Designing a minibinder against a PqqD family protein

How do we get a small protein to settle on a patch of beta sheet where oily side chains sit among charged ones, most of them acidic? Covering an oily group is usually favorable, but any polar group that gives up its water needs a new partner. That is the problem posed by our target, an HPr-rel-A system PqqD family protein from Chitinimonas sp. BJB300.

Here is the target: MPLNVAMHQALWFTHSSFPLEIRSFDEDCLVFHPGAGDTFVLDAFSGFLLSLLSPAAQDGVQLTSLVAAGLGVAIDQSLHDQVDGCLSDLYGLGLIECDTQ

And here is our starting binder, 94 residues long: GIRRVRVRAPKSPKRLMQLLKRIYYFEKELHGDVKDTIAFIEVPVSEKKALENVLKKYGVPYKASKEIYLIDGIPHVALIIEVKNLEKLVKALN

The two are predicted to dock like this:
């Protein structure tokens, strides 16, 4: 296994019973959480990451690969760190959940 | 019930005005109206006066939170507005 902790990697997802309402702009993303009744203003990167989770659960490695492909950038440790930080932030806002925590 | 919009203030007054316009239309389109929507604009204390001046220029009533809290070690206050009161600002930007 190229990722020694891959079997323990968190699986991230949005809540299936309350799909988020997402509206993306150039530098901003507005997200309504129907379960909480709250709206959040996110930066474009966070909104993009969230849109990748909307249709399917993903782990951090899959997400980093999808982000790299979507933005036309190389996969490196800086991108992994950015994705991990973004996931932590979105989790803290209650916009995403994870399976192994 | 009350719907809440949580936004960290951008550094630019121009970008704040654009965000408020986007918030206004997003909430109106999603919910049909904005009468029960409250926005909490989190602003560094050092930037509070500049953002208040923008709101005052466009006649947007607001309240500042009494509590001060840290975001990334920087003191912040919330400027609290009723989104229905953004109509003048939105029209001025169109």
């Amino acid at each position: 296994m190229p990722l020694n902790v891959a079997m323990h990697q968190a699986l991230w997802f949005t809540h299936s019973s309350f799909p988020l309402e997402i509206r993306s702009f150039d530098e901003d993303c507005l997200v309504f959480h129907p379960g909480a009744g709250d709206t959040f203003v996110l930066d474009a990167f966070s909104g993009f990451l969230l849109s990748l989770l909307s249709p399917a659960a993903q782990d951090g490695v899959q997400l980093t690969s999808l982000v790299a492909a979507g933005l036309g950038v190389a996969i490196d440790q800086s991108l992994h760190d950015q994705v991990d930080g973004c996931l932590s932030d979105l989790y803290g806002l209650g916009l995403i959940e994870c399976d192994t925590q | 019930g009350i719907r809440r919009v949580r936004v960290r203030a951008p550094k630019s007054p121009k970008r704040l005005m654009q965000l408020l316009k986007r918030i206004y239309y997003f909430e109106k389109e999603l919910h049909g109206d904005v009468k029960d929507t409250i926005a909490f604009i989190e602003v560094p204390v050092s930037e509070k006066k500049a953002l208040e001046n923008v709101l005052k220029k466009y006649g947007v009533p607001y309240k500042a939170s009494k509590e001060i809290y840290l975001i990334d070690g920087i003191p912040h206050v919330a400027l609290i507005i009723e989104v229905k009161n953004l109509e003048k600002l939105v029209k001025a930007l169109n």

Every structure and binding outcome here is computed rather than measured.

At the start, the binder's first strand lies alongside a target strand, with binder R4 and R6 making backbone hydrogen bonds to the stretch from target T39 to V41. The binder's first helix covers the neighboring surface. From it, L19 and I23 meet target V41, while F26, L30 and H31 gather around target F32. Binder R15 and R22 form salt bridges with target D28, as does binder E29 with target R23. We make each variant from the best design so far and compare it with that design.

1. We begin with L to T at position 19 and L to A at position 30. Probably, this leaves the binder holding the target far less tightly. These helix leucines lie against target D28 and V41, and target E21 and F32, respectively. With both shortened, no reliable bound arrangement emerges. Lost hydrophobic surface is a plausible cause, though we cannot divide the blame.

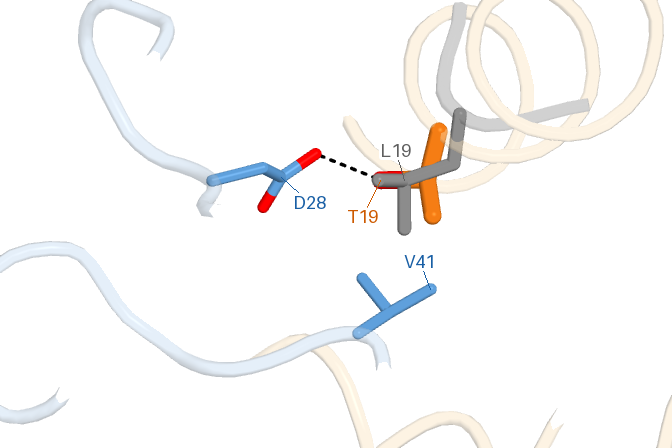
L to T at position 19 beside target D28 and V41, with the old side chain in gray, the new one in orange and target residues in blue. These views use one predicted model apiece and draw its polar contacts as dashes; the description keeps to bonds found in a majority of the models.

2. We modify the binder through F to K at position 26 and E to D at position 29, and its predicted affinity falls steeply. Binder F26 normally nestles among target R23, L30, F32 and T39, while binder E29 pairs with that same arginine. The variant cannot be placed with confidence. Lysine would bring charge into a largely oily patch, and aspartate has less reach than glutamate, so either might contribute.

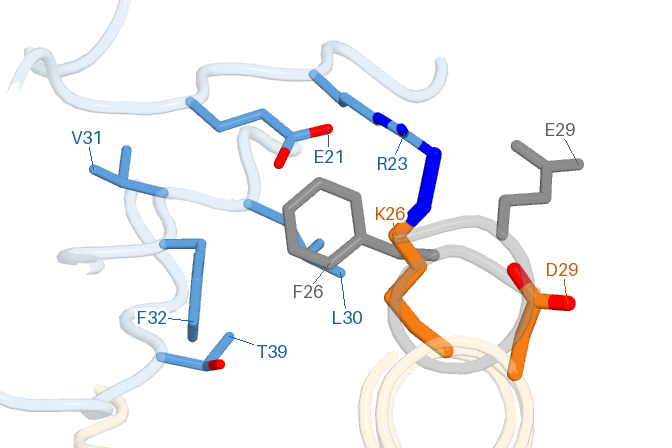
F to K at position 26 and E to D at position 29, with target R23, L30, F32 and T39.

3. Take R to I at position 3 with F to P at position 26: probably a much worse binder. Binder R3, on the strand, only grazes target G37, so suspicion falls on the proline, which removes the aromatic ring and tends to disrupt helices. That remains an inference, since the changes come together and yield no trustworthy complex.

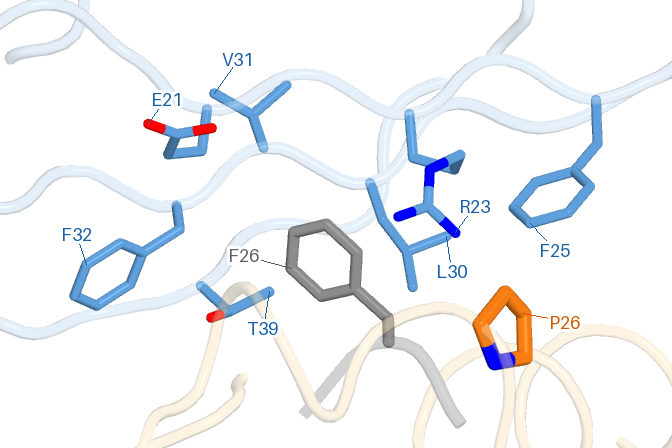
F to P at position 26, with the variant laid onto the earlier design's pose, near target R23, L30, F32 and T39.

4. With R to F at position 22 in place, predicted binding falls. The helix arginine rests on target F25 and pairs with target D28. Phenylalanine still meets target F25 and adds target R23 and L30, but the salt bridge goes, and binder L30 loses touch with target E21. Apparently the added packing does not repay those losses.

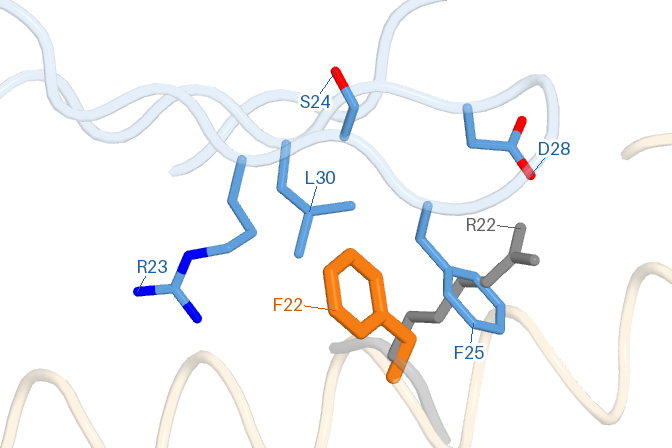
R to F at position 22, with target R23, F25, D28 and L30.

5. For V to N at position 5, expected affinity is lower than in the best design so far. Either side chain reaches from the strand to target T39, but the hydrogen bond from binder E27 to that threonine disappears. A polar amide may unsettle a spot that valine keeps sheltered.

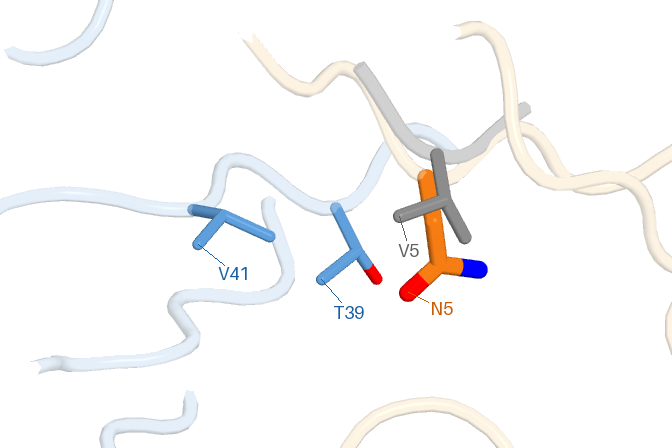
V to N at position 5, beside target T39 and V41.

6. Now I to E at position 23. Probably, this leaves the binder gripping far more weakly. The helix isoleucine lies against target V41, and with glutamate there is no dependable picture of the complex. The likely reason is the cost of stripping water from a carboxylate and offering it a hydrocarbon in return.

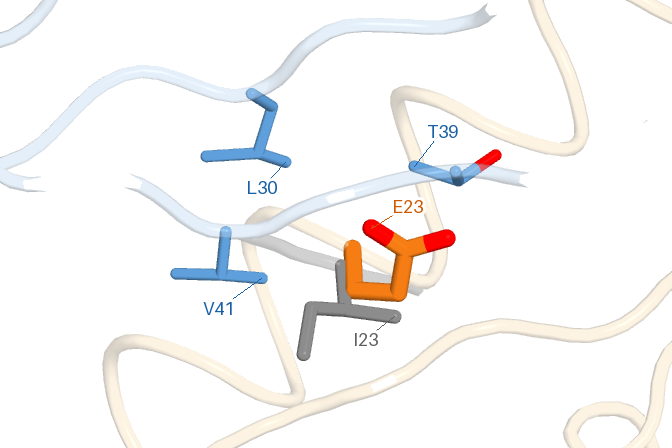
I to E at position 23, with target L30, T39 and V41.

7. We alter the strand through V to Q at position 5 and R to T at position 6, and modelled affinity drops sharply. Binder V5 normally touches target T39, while binder R6 lies over target F40 and bonds to the backbone of target T39 and V41. The variant finds no convincing placement. A polar residue at position 5 may again be costly, but the threonine could matter too.

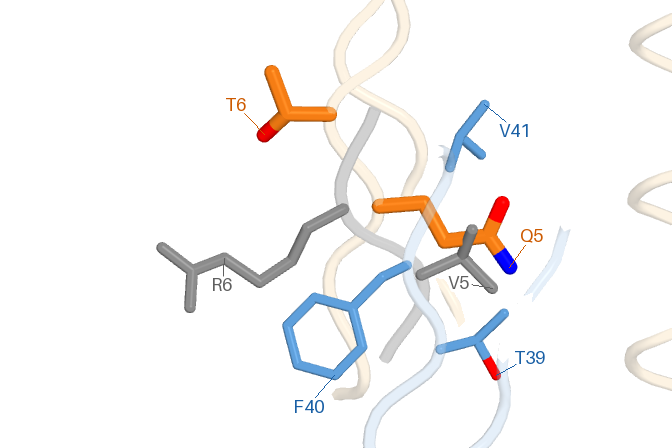
V to Q at position 5 and R to T at position 6, opposite target T39, F40 and V41.

8. Consider R to Q at position 6: probably a neutral change. Glutamine preserves the backbone bonds to target T39 and V41 and the contact with target F40. This suggests that the positive charge contributes little here. With nothing gained, we stay with the starting design.

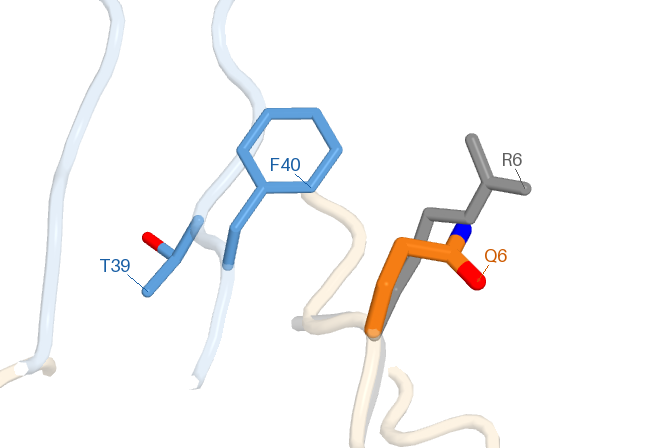
R to Q at position 6, with target T39 and F40.

9. With R to Y at position 6 in place, predicted binding rises. The backbone pairing survives, and the side chain now lies against target D38 as well as F40. Tyrosine is comfortable in beta strands, and its broad ring plausibly covers the neighboring strand better. We carry this change forward.

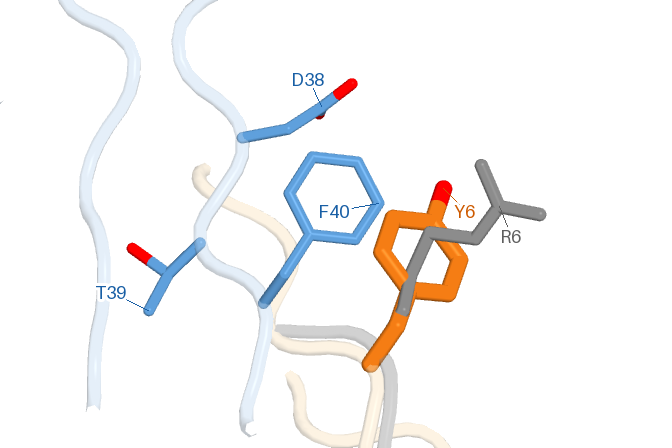
R to Y at position 6, with target D38, T39 and F40.

10. For Y to K at position 6, computed affinity is lower than in the best design so far. Lysine keeps the backbone bonds and touches target F40. It even forms a salt bridge with target D38, while binder R22 gains one with target E27. Charge pairs must compete with water, and here they seem to be worth less than the ring. Tyrosine stays.

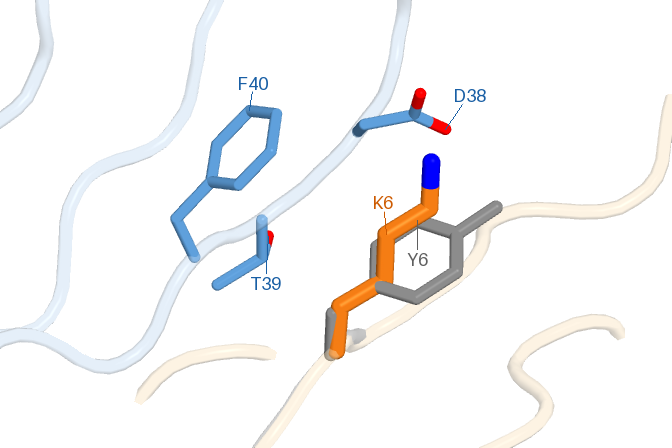
Y to K at position 6, with target D38, T39 and F40.

11. Next come R to Y at position 15 and R to W at position 22, both on the helix. Probably, they leave the binder attached less tightly. Binder R15 pairs with target E27 and D28, whereas tyrosine finds no lasting partner. Tryptophan lies against target F25 and D26 but gives up the bridge to target D28. This acidic region appears to prefer positive partners, though neither change is isolated.

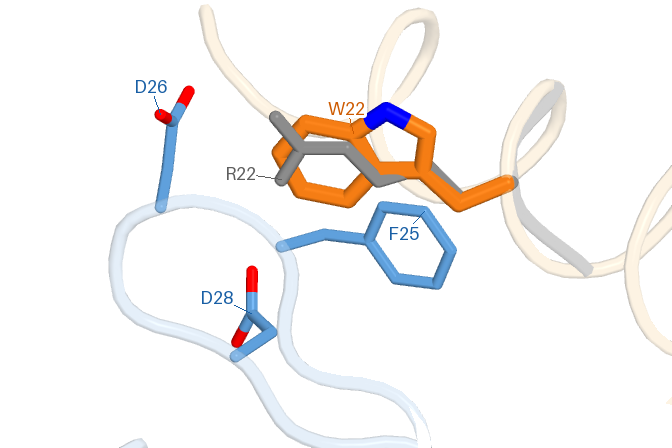
R to W at position 22, with target F25, D26 and D28.

12. We modify the helix through L to P at position 19 and E to K at position 29, and predicted affinity falls a long way. Proline only brushes target D28 and V41, and lysine puts a like charge beside target R23. Binder R15 loses target E27 and D28, and binder L30 loses target E21. New contacts, including a salt bridge from binder R8 to target D89, do not compensate. Helix distortion and repulsion could both be at work.

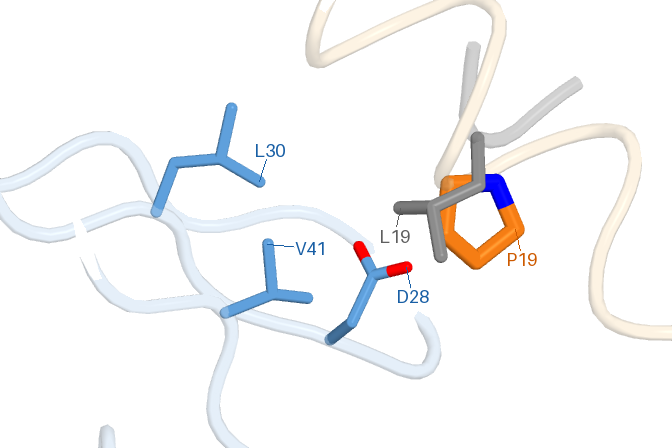
L to P at position 19, with target D28, L30 and V41.

13. Take V to A at position 7: probably a better binder. The smaller strand residue still touches target V41, and binder L19 loses its contact with target D28. These contacts do not explain the gain, although a methyl group might simply fit more easily. We keep the alanine alongside binder Y6.

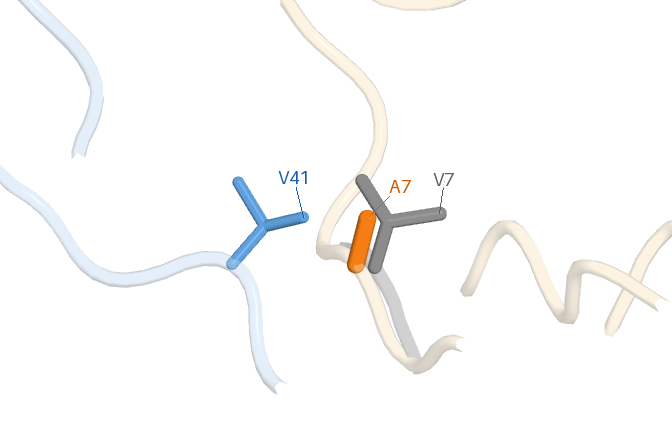
V to A at position 7, beside target V41.

14. With R to Y at position 3 and Q to L at position 18 in place, modelled binding rises. Tyrosine settles against target G37, which arginine only skims, and binder R4 gains a backbone hydrogen bond to that glycine. On the helix, position 18 hardly reaches target E27 before or after. Longer strand pairing is an attractive explanation, but we cannot credit either change alone. Both go forward.

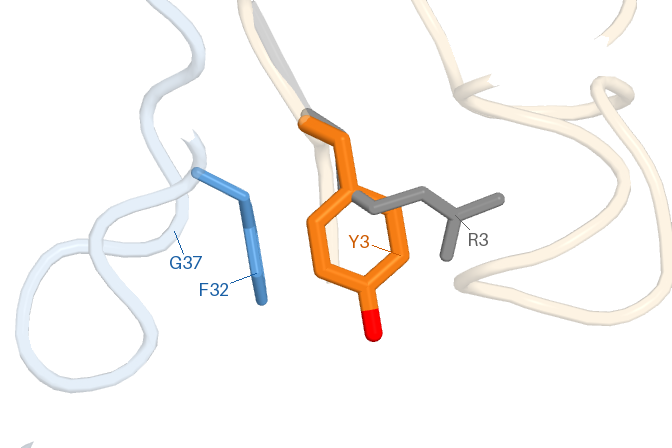
R to Y at position 3, with target F32 and G37.

15. For L to F at position 19 with E to S at position 29, expected affinity is lower than in the best design so far. Despite its size, phenylalanine makes only glancing contact with target V41, where leucine sits snugly. Serine gives up the bridge to target R23 and finds no replacement. Either loss could account for the result.

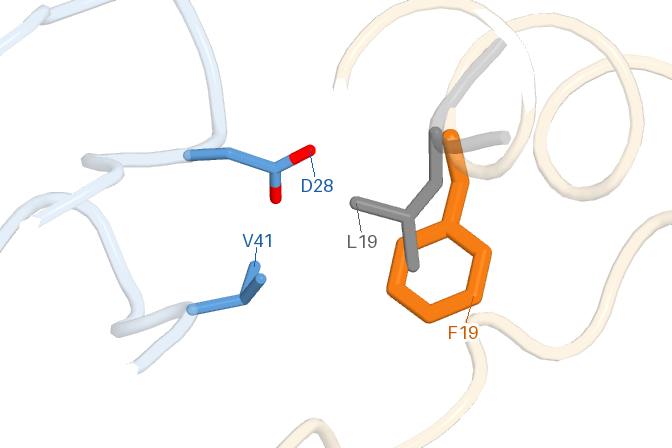
L to F at position 19, with target D28 and V41.

16. Now F to Q at position 26. Probably, this leaves the binder holding on far less tightly. Glutamine keeps target L30 but loses target R23, F32 and T39. Although new contacts appear elsewhere, binder R22 loses its bridges to target E27 and D28, and binder R4 its bond to target G37. Here position 26 changes alone, so we can reasonably infer that its ring helps seat the whole interface.

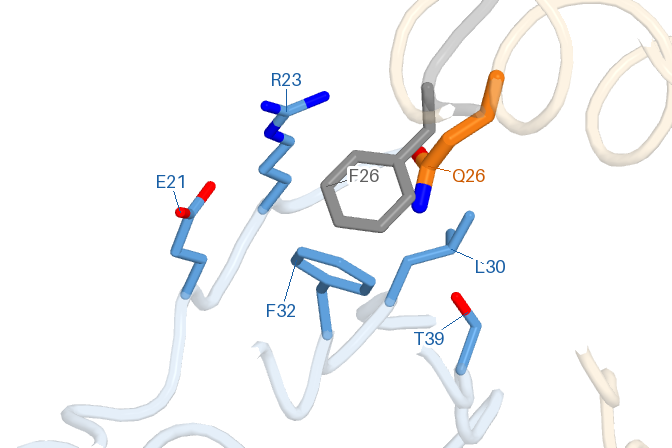
F to Q at position 26, among target R23, L30, F32 and T39.

17. We alter the binder through A to D at position 7 and E to A at position 29, and its computed affinity plunges. No credible bound structure emerges. Aspartate would press a charge against oily target V41, while alanine at position 29 cannot pair with target R23. The misplaced charge is a natural suspect, but it is not tested alone.

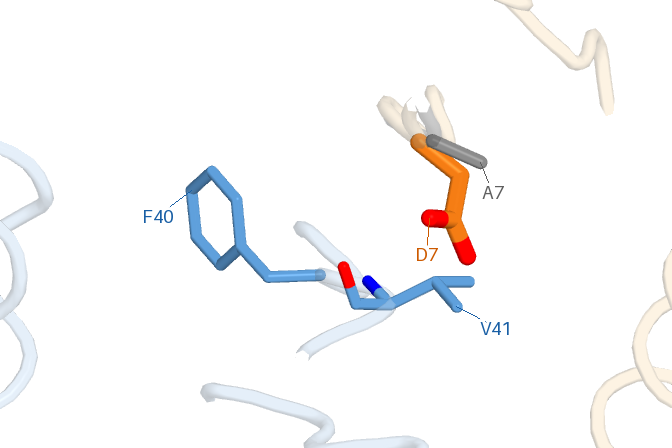
A to D at position 7, with the variant laid onto the earlier design's pose, beside target F40 and V41.

18. With E to W at position 29 in place, predicted binding stays about level. The salt bridge to target R23 gives way to a ring lying against target E21. The bridge therefore seems dispensable, or at least replaceable, which cautions us against blaming its loss for the earlier paired results. We retain glutamate.

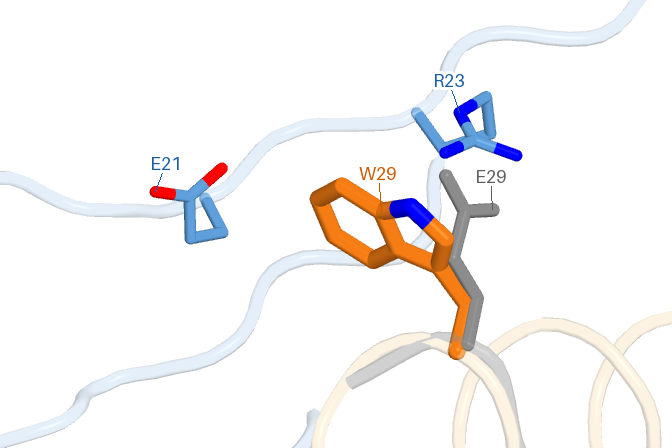
E to W at position 29, with target E21 and R23.

The best design overall is variant 14, carrying R to Y at positions 3 and 6, V to A at position 7 and Q to L at position 18. It is predicted to bind far better than the start, with a confidently modelled interface.

Here is its sequence: GIYRVYARAPKSPKRLMLLLKRIYYFEKELHGDVKDTIAFIEVPVSEKKALENVLKKYGVPYKASKEIYLIDGIPHVALIIEVKNLEKLVKALN

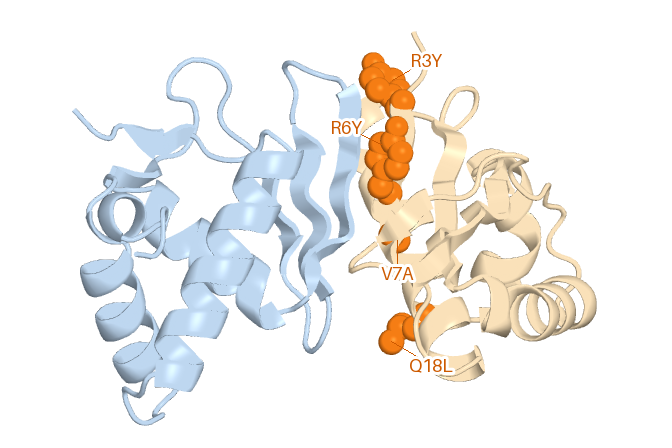
The whole final complex, with the target in pale blue, the binder in pale orange and side chains that differ from the start as orange spheres.

So what does this target want? The predictions favor a binder strand whose positions 4 and 6 pair with the backbone of target G37, T39 and V41. Along it, they favor valine over asparagine at 5, tyrosine at 6 to cover target D38 and F40, and a small alanine at 7. Tyrosine at 3 and leucine at 18 are supported only as a pair.

On the binder's helix, they favor an aromatic anchor at 26, among target R23, L30, F32 and T39, an oily side chain at 23 against target V41, and arginine at 22 facing target E27 and D28. The leucines at binder positions 19 and 30 look worth keeping, though that evidence comes from paired changes, and position 29 accepts either glutamate or tryptophan.

They discourage acids facing target V41, polar replacements for binder F26 and rings in place of binder R22. Less certainly, they also argue against proline within the helix and positive charge beside target R23.